Biochemist: The target is a Panacea domain-containing protein from Lacticaseibacillus baoqingensis: MLSGMTVANAVIEYLATQDKHIQNLLLQKTLYYLNADKMIATNGEEALIADNFEKWSYGPVDPEVYQTYRKYGSQAIPAPEPETIDDFLTSEAKLDSGHYYQDKITDSDTLKRIRKVSEAIFDHYQQKPFDLVQKTHDEPAWKEAENEIKSGHLHIKYQNNEIYQFLKQEGLKSWLNLDI

The starting design is a 67-residue minibinder: MSEREFVERLITALGKYAAENPESENYERAKRIKEEFDSGEKGLTDAEWLARALDILESIKEERERQ

Computed backbone of the complex, before any changes:
């Protein structure tokens, strides 16, 4: 499993090489569904992201990734932010390569899925990100916690099994209306 | 990135380094700076935290270059 920041930075970096600049809200949903995609592909045996997702008013959030990128508000994220000591030590030339963060994802099939799914979500939802928020609200995991969320409870966690069971049945392609 | 944000992120990265590298000669320094920063007891300025964090980062870089 990877950290949410590792996957987030790979997504931001990849989309930027395609001249696509993701915002924090859409990034959070992208991470959530990438995690589900991995669980579906592995029959629930393996998640992509080690971080816990939390149930917030606008759907699923990885809190560390959110805190890193909240400073941009609704504006596009201009570049990946450093997470690890290696990131702080790396050269501008490596960062400008366009693949530094993607290279941290050593499984080629995983990286191919990250690129494909993140770009499909961006292309379909970047002009209507609240449609994707609504999809997350329509999932049992969020809907069953709705009263707790609205009452102001914090740090309500998703369980990987509740994510996996619903989205496996629906199929991620059909649920999101994406050719993935 | 503000100086405070940079300090927070670098010290967080140092804490992660300590957790993953208990055999590093920099383990104790990296672990301790994270604990002290989180506790808030030292009352250091952002510049003082940055200087300490950068010194540890440079020491880690030197350790890696010797391996």
């Amino acid at each position: 499993m990877l950290s949410g920041m590792t996957v987030a930075n790979a997504v931001i970096e990849y989309l930027a090489t395609q001249d696509k600049h993701i915002q924090n809200l859409l990034l959070q949903k992208t991470l959530y569904y990438l995690n589900a995609d991995k669980m579906i592909a592995t029959n629930g045996e393996e998640a992509l992201i080690a971080d816990n997702f939390e149930k917030w008013s606008y759907g699923p959030v990885d809190p560390e990734v959110y805190q890193t990128y909240r400073k941009y508000g609704s504006q596009a994220i201009p570049a990946p932010e450093p997470e690890t000591i290696d990131d702080f030590l790396t050269s501008e030339a490596k960062l400008d390569s366009g693949h530094y963060y993607q290279d941290k994802i050593t499984d080629s099939d995983t990286l191919k899925r990250i690129r494909k799914v993140s770009e499909a979500i961006f292309d379909h939802y970047q002009q209507k990100p609240f449609d994707l928020v609504q999809k997350t609200h329509d999932e049992p995991a969020w809907k069953e916690a709705e009263n707790e969320i609205k009452s102001g409870h914090l740090h309500i966690k998703y369980q990987n099994n509740e994510i996996y069971q619903f989205l496996k049945q629906e199929g991620l392609k059909s649920w999101l209306n994406l050719d993935i | 990135m503000s100086e405070r944000e940079f300090v927070e992120r670098l010290i967080t990265a140092l804490g992660k380094y300590a957790a993953e590298n208990p055999e590093s000669e920099n383990y104790e320094r990296a672990k301790r700076i994270k604990e002290e920063f989180d506790s808030g007891e030292k009352g250091l300025t952002d510049a003082e935290w940055l200087a300490r964090a950068l010194d540890i980062l440079e020491s880690i870089k030197e350790e890696r270059e010797r391996q």

Where do they meet?

Structural biologist: The binder's first and third helices cover the target's hydrophobic I85, F88 and L89. Around these lie the target's E64, K71, D86 and a loop from E81 to T84. Every structure and outcome here is computed, not measured.

Biochemist: Take that design as the baseline. What does Y17W do, where the binder's first helix rests on target I85?

Structural biologist: It ranks about the same, so the baseline stays. Tryptophan also lies against I85, suggesting either aromatic ring serves.

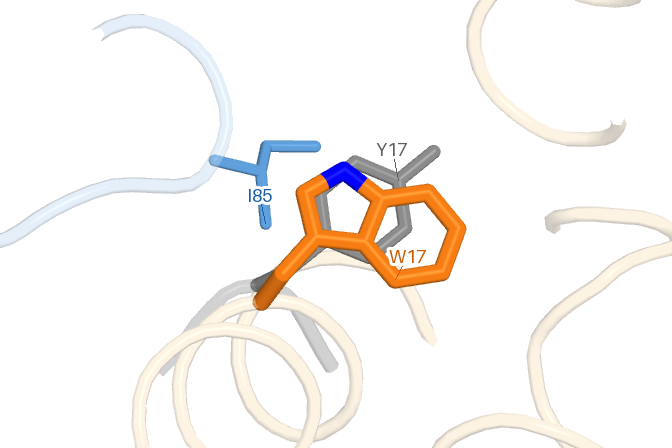
Y17W beside target I85, with the old side chain gray, the new one orange and target residues blue. The close-ups each come from a single predicted structure, whose polar contacts are dashed; a bond that most other predictions lack is treated as absent in the text.

Biochemist: And R9Y/K16M/I60Y/K61L?

Structural biologist: Binder R9 pairs with target E81 and touches P82 and F88, while K16 pairs with target E64 and E83. In helix 3, I60 grazes target I85 and K61 meets L89. This mutant is a far poorer predicted binder, with no reliable placement. Losing those salt bridges may contribute, but no swap is isolated.

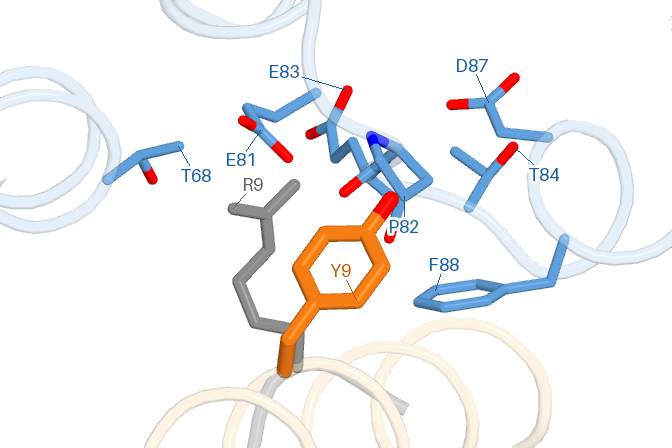
R9Y overlaid on the earlier pose, near target E81, P82 and F88.

Biochemist: What about S59G, at a helix 3 position without steady target contact?

Structural biologist: Computed binding is essentially unchanged, and the swap is not kept. Glycine makes no steady contact either, and any cost to the helix seems tolerated.

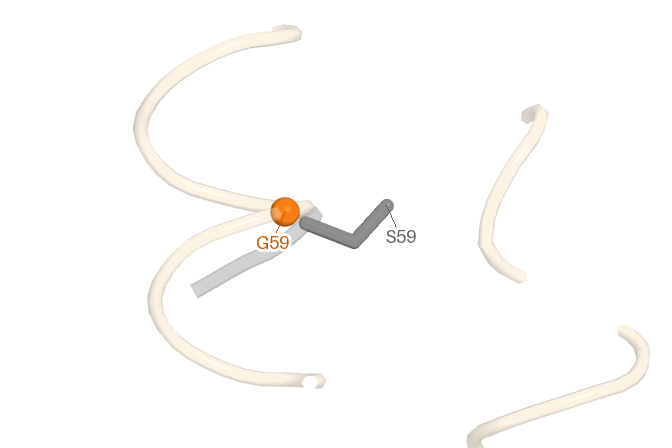
S59G, with no target residue close enough to draw.

Biochemist: In helix 1, E5 forms a salt bridge with target K71. How does E5Q fare?

Structural biologist: It ranks about level with the baseline, which stays. Glutamine still touches K71 without the charge pairing, so that bridge appears dispensable.

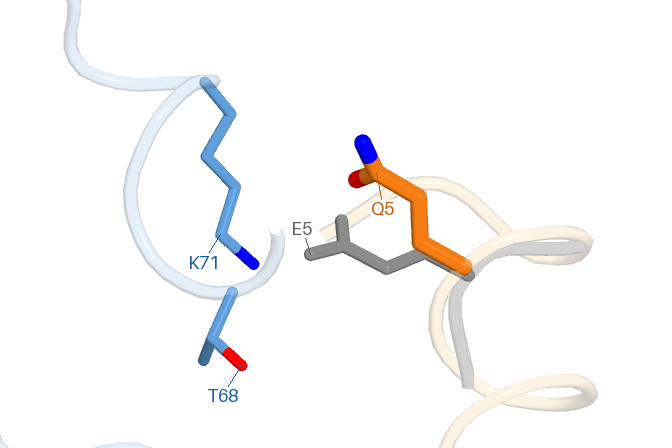
E5Q beside target T68 and K71.

Biochemist: L10A shortens a helix 1 side chain lying against target F88. What follows?

Structural biologist: Computed binding goes down, and the binder's placement becomes uncertain. Alanine probably cannot cover the aromatic ring as leucine does.

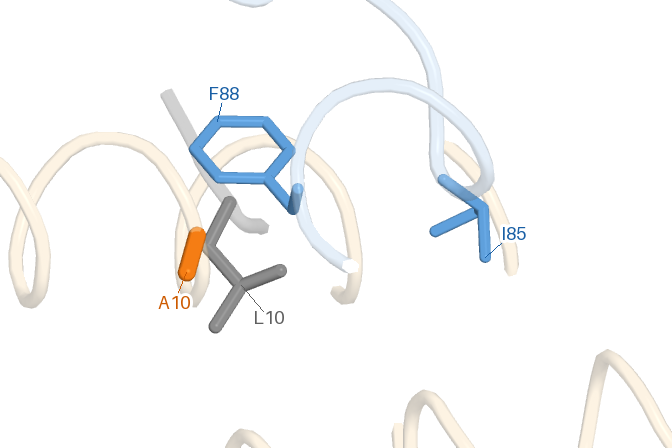
L10A near target I85 and F88.

Biochemist: And R64K, where helix 3 forms a salt bridge with target D86?

Structural biologist: The ranking hardly moves, so arginine stays. Lysine makes the same bridge, suggesting either positive side chain suits.

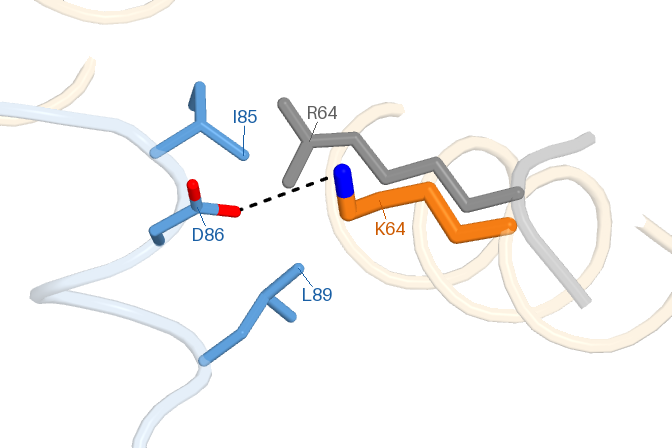
R64K with target I85, D86 and L89.

Biochemist: What happens with E5D/R9Y/A13R/D46N?

Structural biologist: Binder E5 and R9 pair with target K71 and E81, A13 nestles against target T84, I85 and F88, and D46 has no steady partner. The mutant scores far below the baseline and has no dependable pose. Arginine may be too bulky at 13, though the other swaps could matter too.

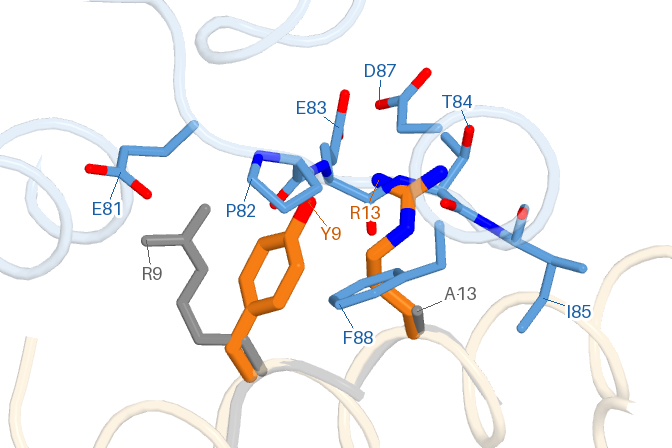
R9Y and A13R overlaid on the earlier pose, near target E81, T84, I85 and F88.

Biochemist: How about M1S/E5L/A13E/K16A?

Structural biologist: Binder M1 touches target P82, A13 sits by target T84, and E5 and K16 make their salt bridges. It ranks worse, with its contacts unresolved. Adding an acid and removing a lysine plausibly suits this acidic stretch of target poorly.

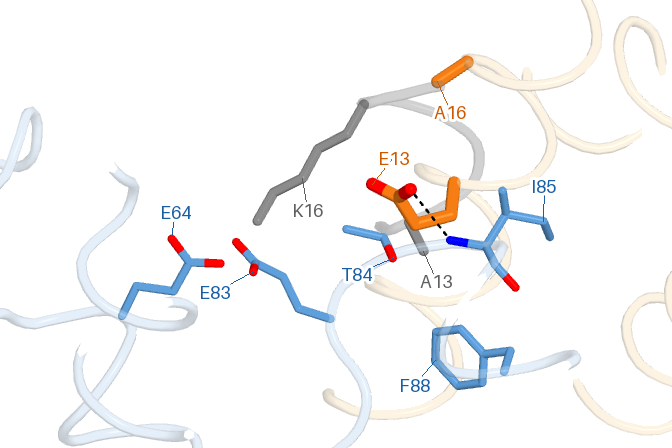
A13E and K16A near target E64, E83, T84 and F88.

Biochemist: And E5N/K16L/L57P/K61H?

Structural biologist: Besides those same bridges, this alters helix 3, where L57 covers target I85 and L89, and K61 also meets L89. It is predicted to bind far more weakly, and no clear pose emerges. Proline may disrupt the helix, but its effect cannot be separated out.

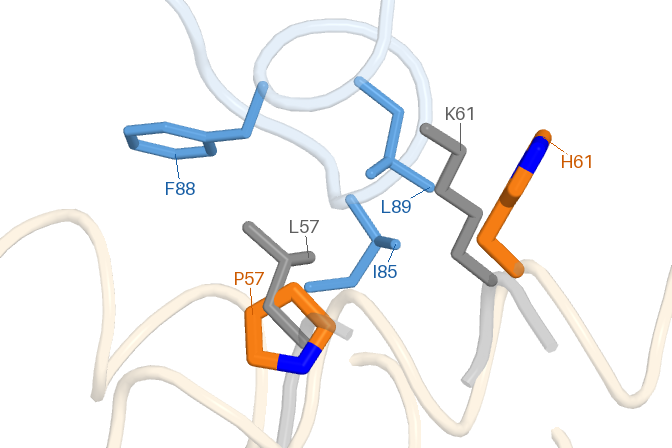
L57P and K61H overlaid on the earlier pose, by target I85, F88 and L89.

Biochemist: E5A/F6Y changes helix 1 partners of target K71 and F88, respectively. Where does it land?

Structural biologist: It ranks better and becomes the baseline. A5 only brushes K71, while Y6 stays against F88. Tyrosine keeps the ring and adds a hydroxyl, but the contacts neither explain the gain nor assign it to one swap.

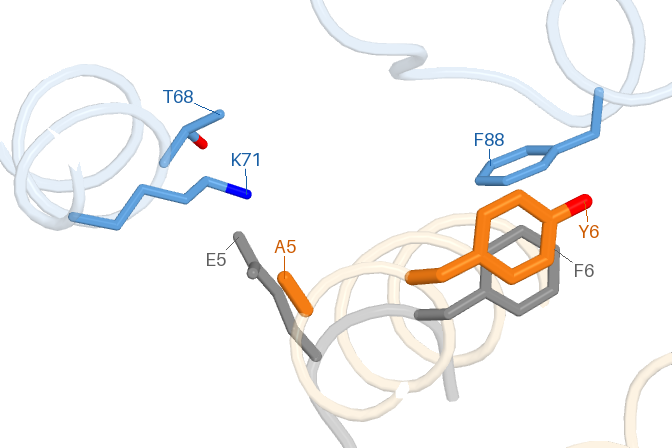
E5A and F6Y with target T68, K71 and F88.

Biochemist: From there, what does E3L/Y6F/R9F/K16R do?

Structural biologist: Binder E3 has no steady contact, Y6 meets target F88, and K16 bridges to E64 and E83. R9 now touches target T68 and F88, hydrogen-bonding to T68 and the P82 backbone. Computed binding goes down sharply, leaving no trustworthy pose. Each mutant with an aromatic residue at 9 fares badly, hinting at crowding, though other swaps always accompany it.

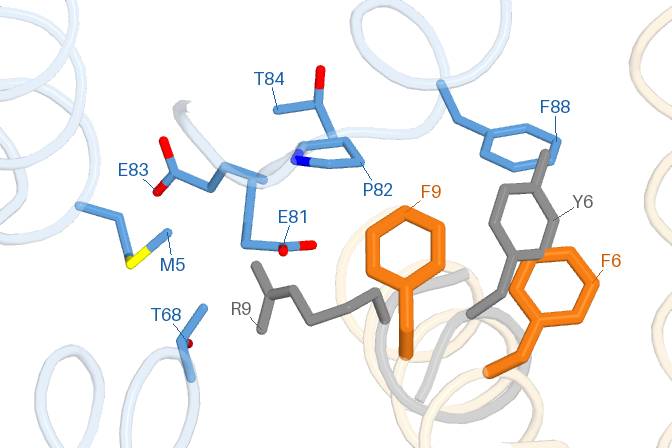
R9F and Y6F near target T68, P82 and F88.

Biochemist: What about A13H alone, where alanine contacts target T84 and F88?

Structural biologist: It ranks far worse and cannot be placed with confidence. Helix 1 probably approaches the target too closely here to fit a ring.

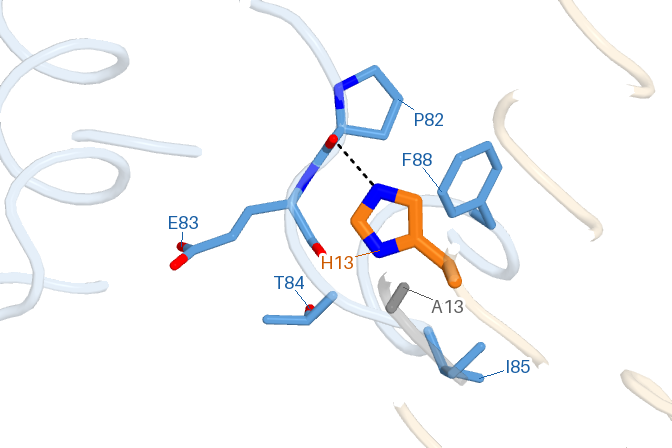
A13H beside target T84, I85 and F88.

Biochemist: And A5V/L10G/A13M/I60V?

Structural biologist: Binder A5 and I60 skim target K71 and I85, respectively, while L10 and A13 both meet F88. This is a much poorer predicted binder, with no settled pose. Lost packing at 10 and crowding at 13 would fit the single swaps there.

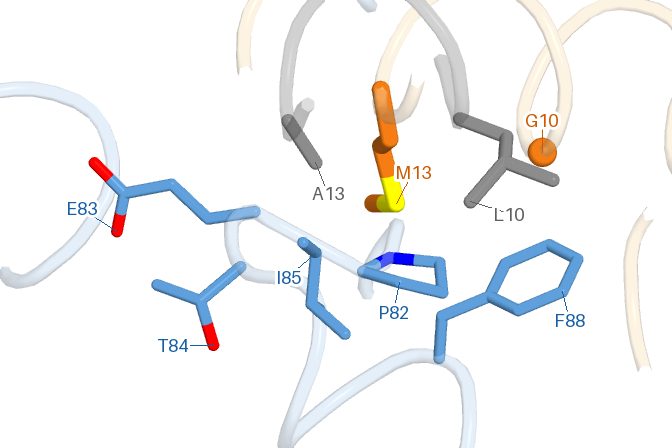
A13M and L10G near target T84, I85 and F88.

Biochemist: R9A replaces the arginine that hydrogen-bonds to target T68 and P82. What is the result?

Structural biologist: It is predicted to bind more tightly and becomes the baseline. Alanine gives up those bonds but still touches target F88. Perhaps they did not repay the cost of confining a long, charged side chain.

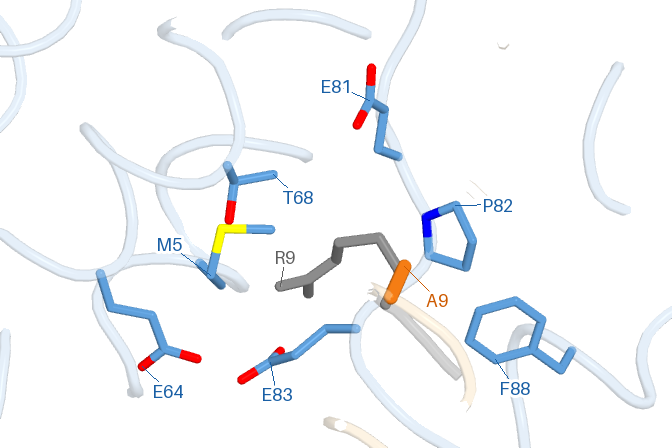
R9A with target T68, E81, P82 and F88.

Biochemist: What of K16Y, at the lysine pairing with target E64 and E83?

Structural biologist: It scores below the baseline. Tyrosine loses both salt bridges and merely grazes E64, so positive charge likely matters between these acids.

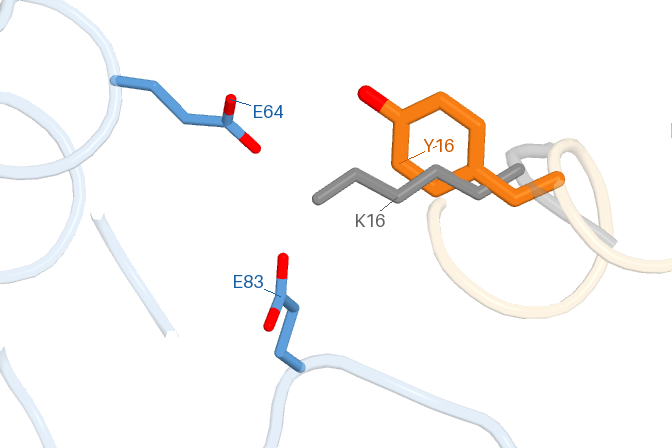
K16Y beside target E64 and E83.

Biochemist: How does A5D/Y17W/E23Q/K31R compare?

Structural biologist: In this baseline, A5 contacts target K71 and Y17 contacts I85. Binder E23, in a loop, and K31, in helix 2, have no steady partners. Computed binding goes up, and all four swaps carry forward. D5 forms a salt bridge with K71, W17 stays on I85, and the other two still lack steady contacts. The bridge might help, but E5Q and Y17W each changed little earlier, so the cause remains open.

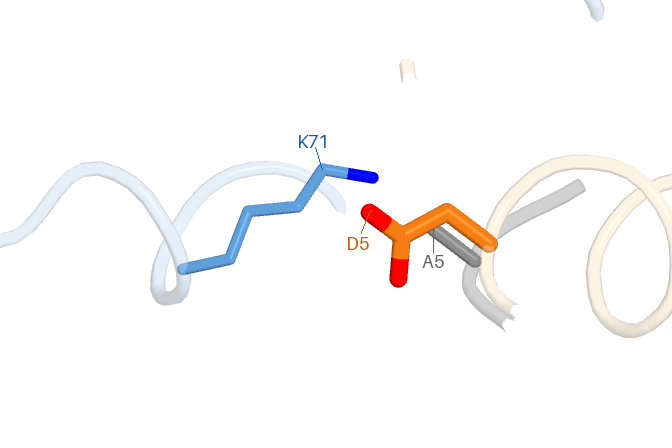
A5D beside target K71.

Biochemist: And L10V/A13E/L14Q/K16Y?

Structural biologist: Binder L10 and A13 lie against target F88, L14 brushes I85, and K16 pairs with the two acids. The mutant ranks far worse and adopts a different pose. V10 skims target S57 and Y58, E13 meets L25 and Y58, Q14 touches Y58, and Y16 hydrogen-bonds to target Q23. The altered helix face probably no longer matches the original site.

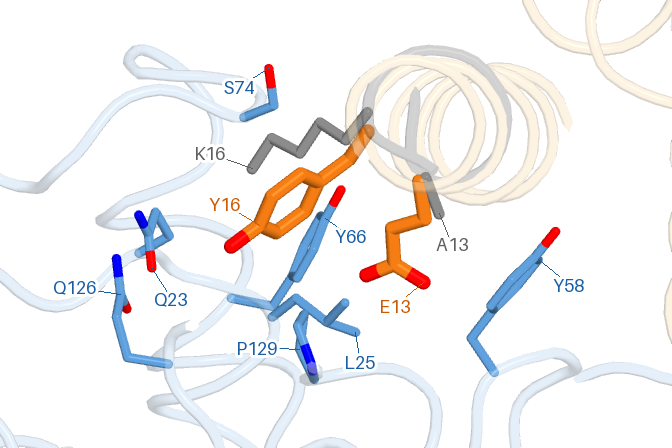
K16Y and A13E with the old binder overlaid on the new pose, near target Q23, L25, Y58 and S74.

Biochemist: What about M1I/L10I/A13M/K61F?

Structural biologist: Binder M1 touches target E81 and P82, L10 and A13 meet F88, and K61 rests on L89. It scores far below the baseline, without a reliable pose. Bulk at 13 is again a suspect, though not isolated.

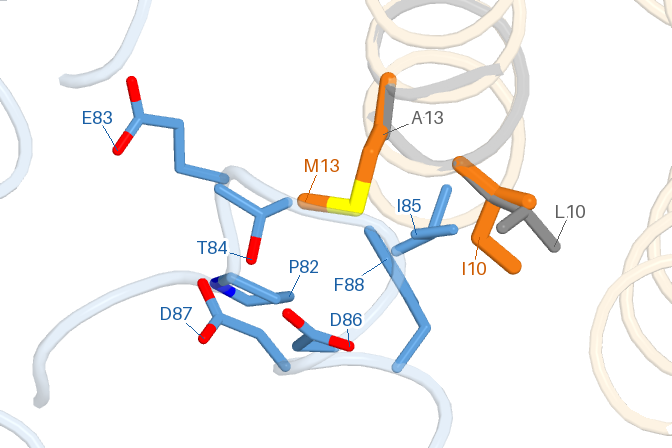
A13M and L10I overlaid on the earlier pose, near target T84, I85 and F88.

Biochemist: Which design comes out best overall?

Structural biologist: The one carrying E5D/F6Y/R9A/Y17W/E23Q/K31R, which ranks far better than the start and has a confidently predicted interface: MSERDYVEALITALGKWAAENPQSENYERARRIKEEFDSGEKGLTDAEWLARALDILESIKEERERQ

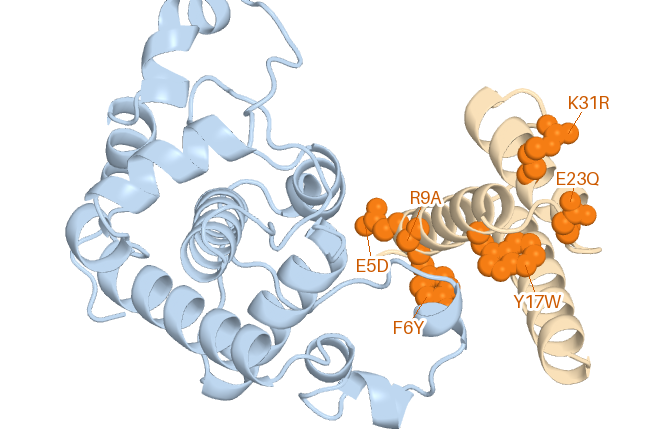
The final complex, with the target pale blue, the binder pale orange and side chains that differ from the start as orange spheres.

Biochemist: So what does this target want from a binder?

Structural biologist: The predictions favor close packing around target F88, supplied by binder Y6, A9, L10, A13 and L57. They prefer alanine at 9 and 13, and leucine at 10. An aromatic residue at 17 covers target I85, while L57 and K61 cover target L89, though those two are never changed alone.

At the rim, they favor lysine at 16 for target E64 and E83, and accept arginine or lysine at 64 for target D86. An acid at 5 can pair with target K71 but seems optional. They argue against enlarging A13, trimming L10 or removing the charge at 16 and, less directly, against aromatics at 9 or proline at 57.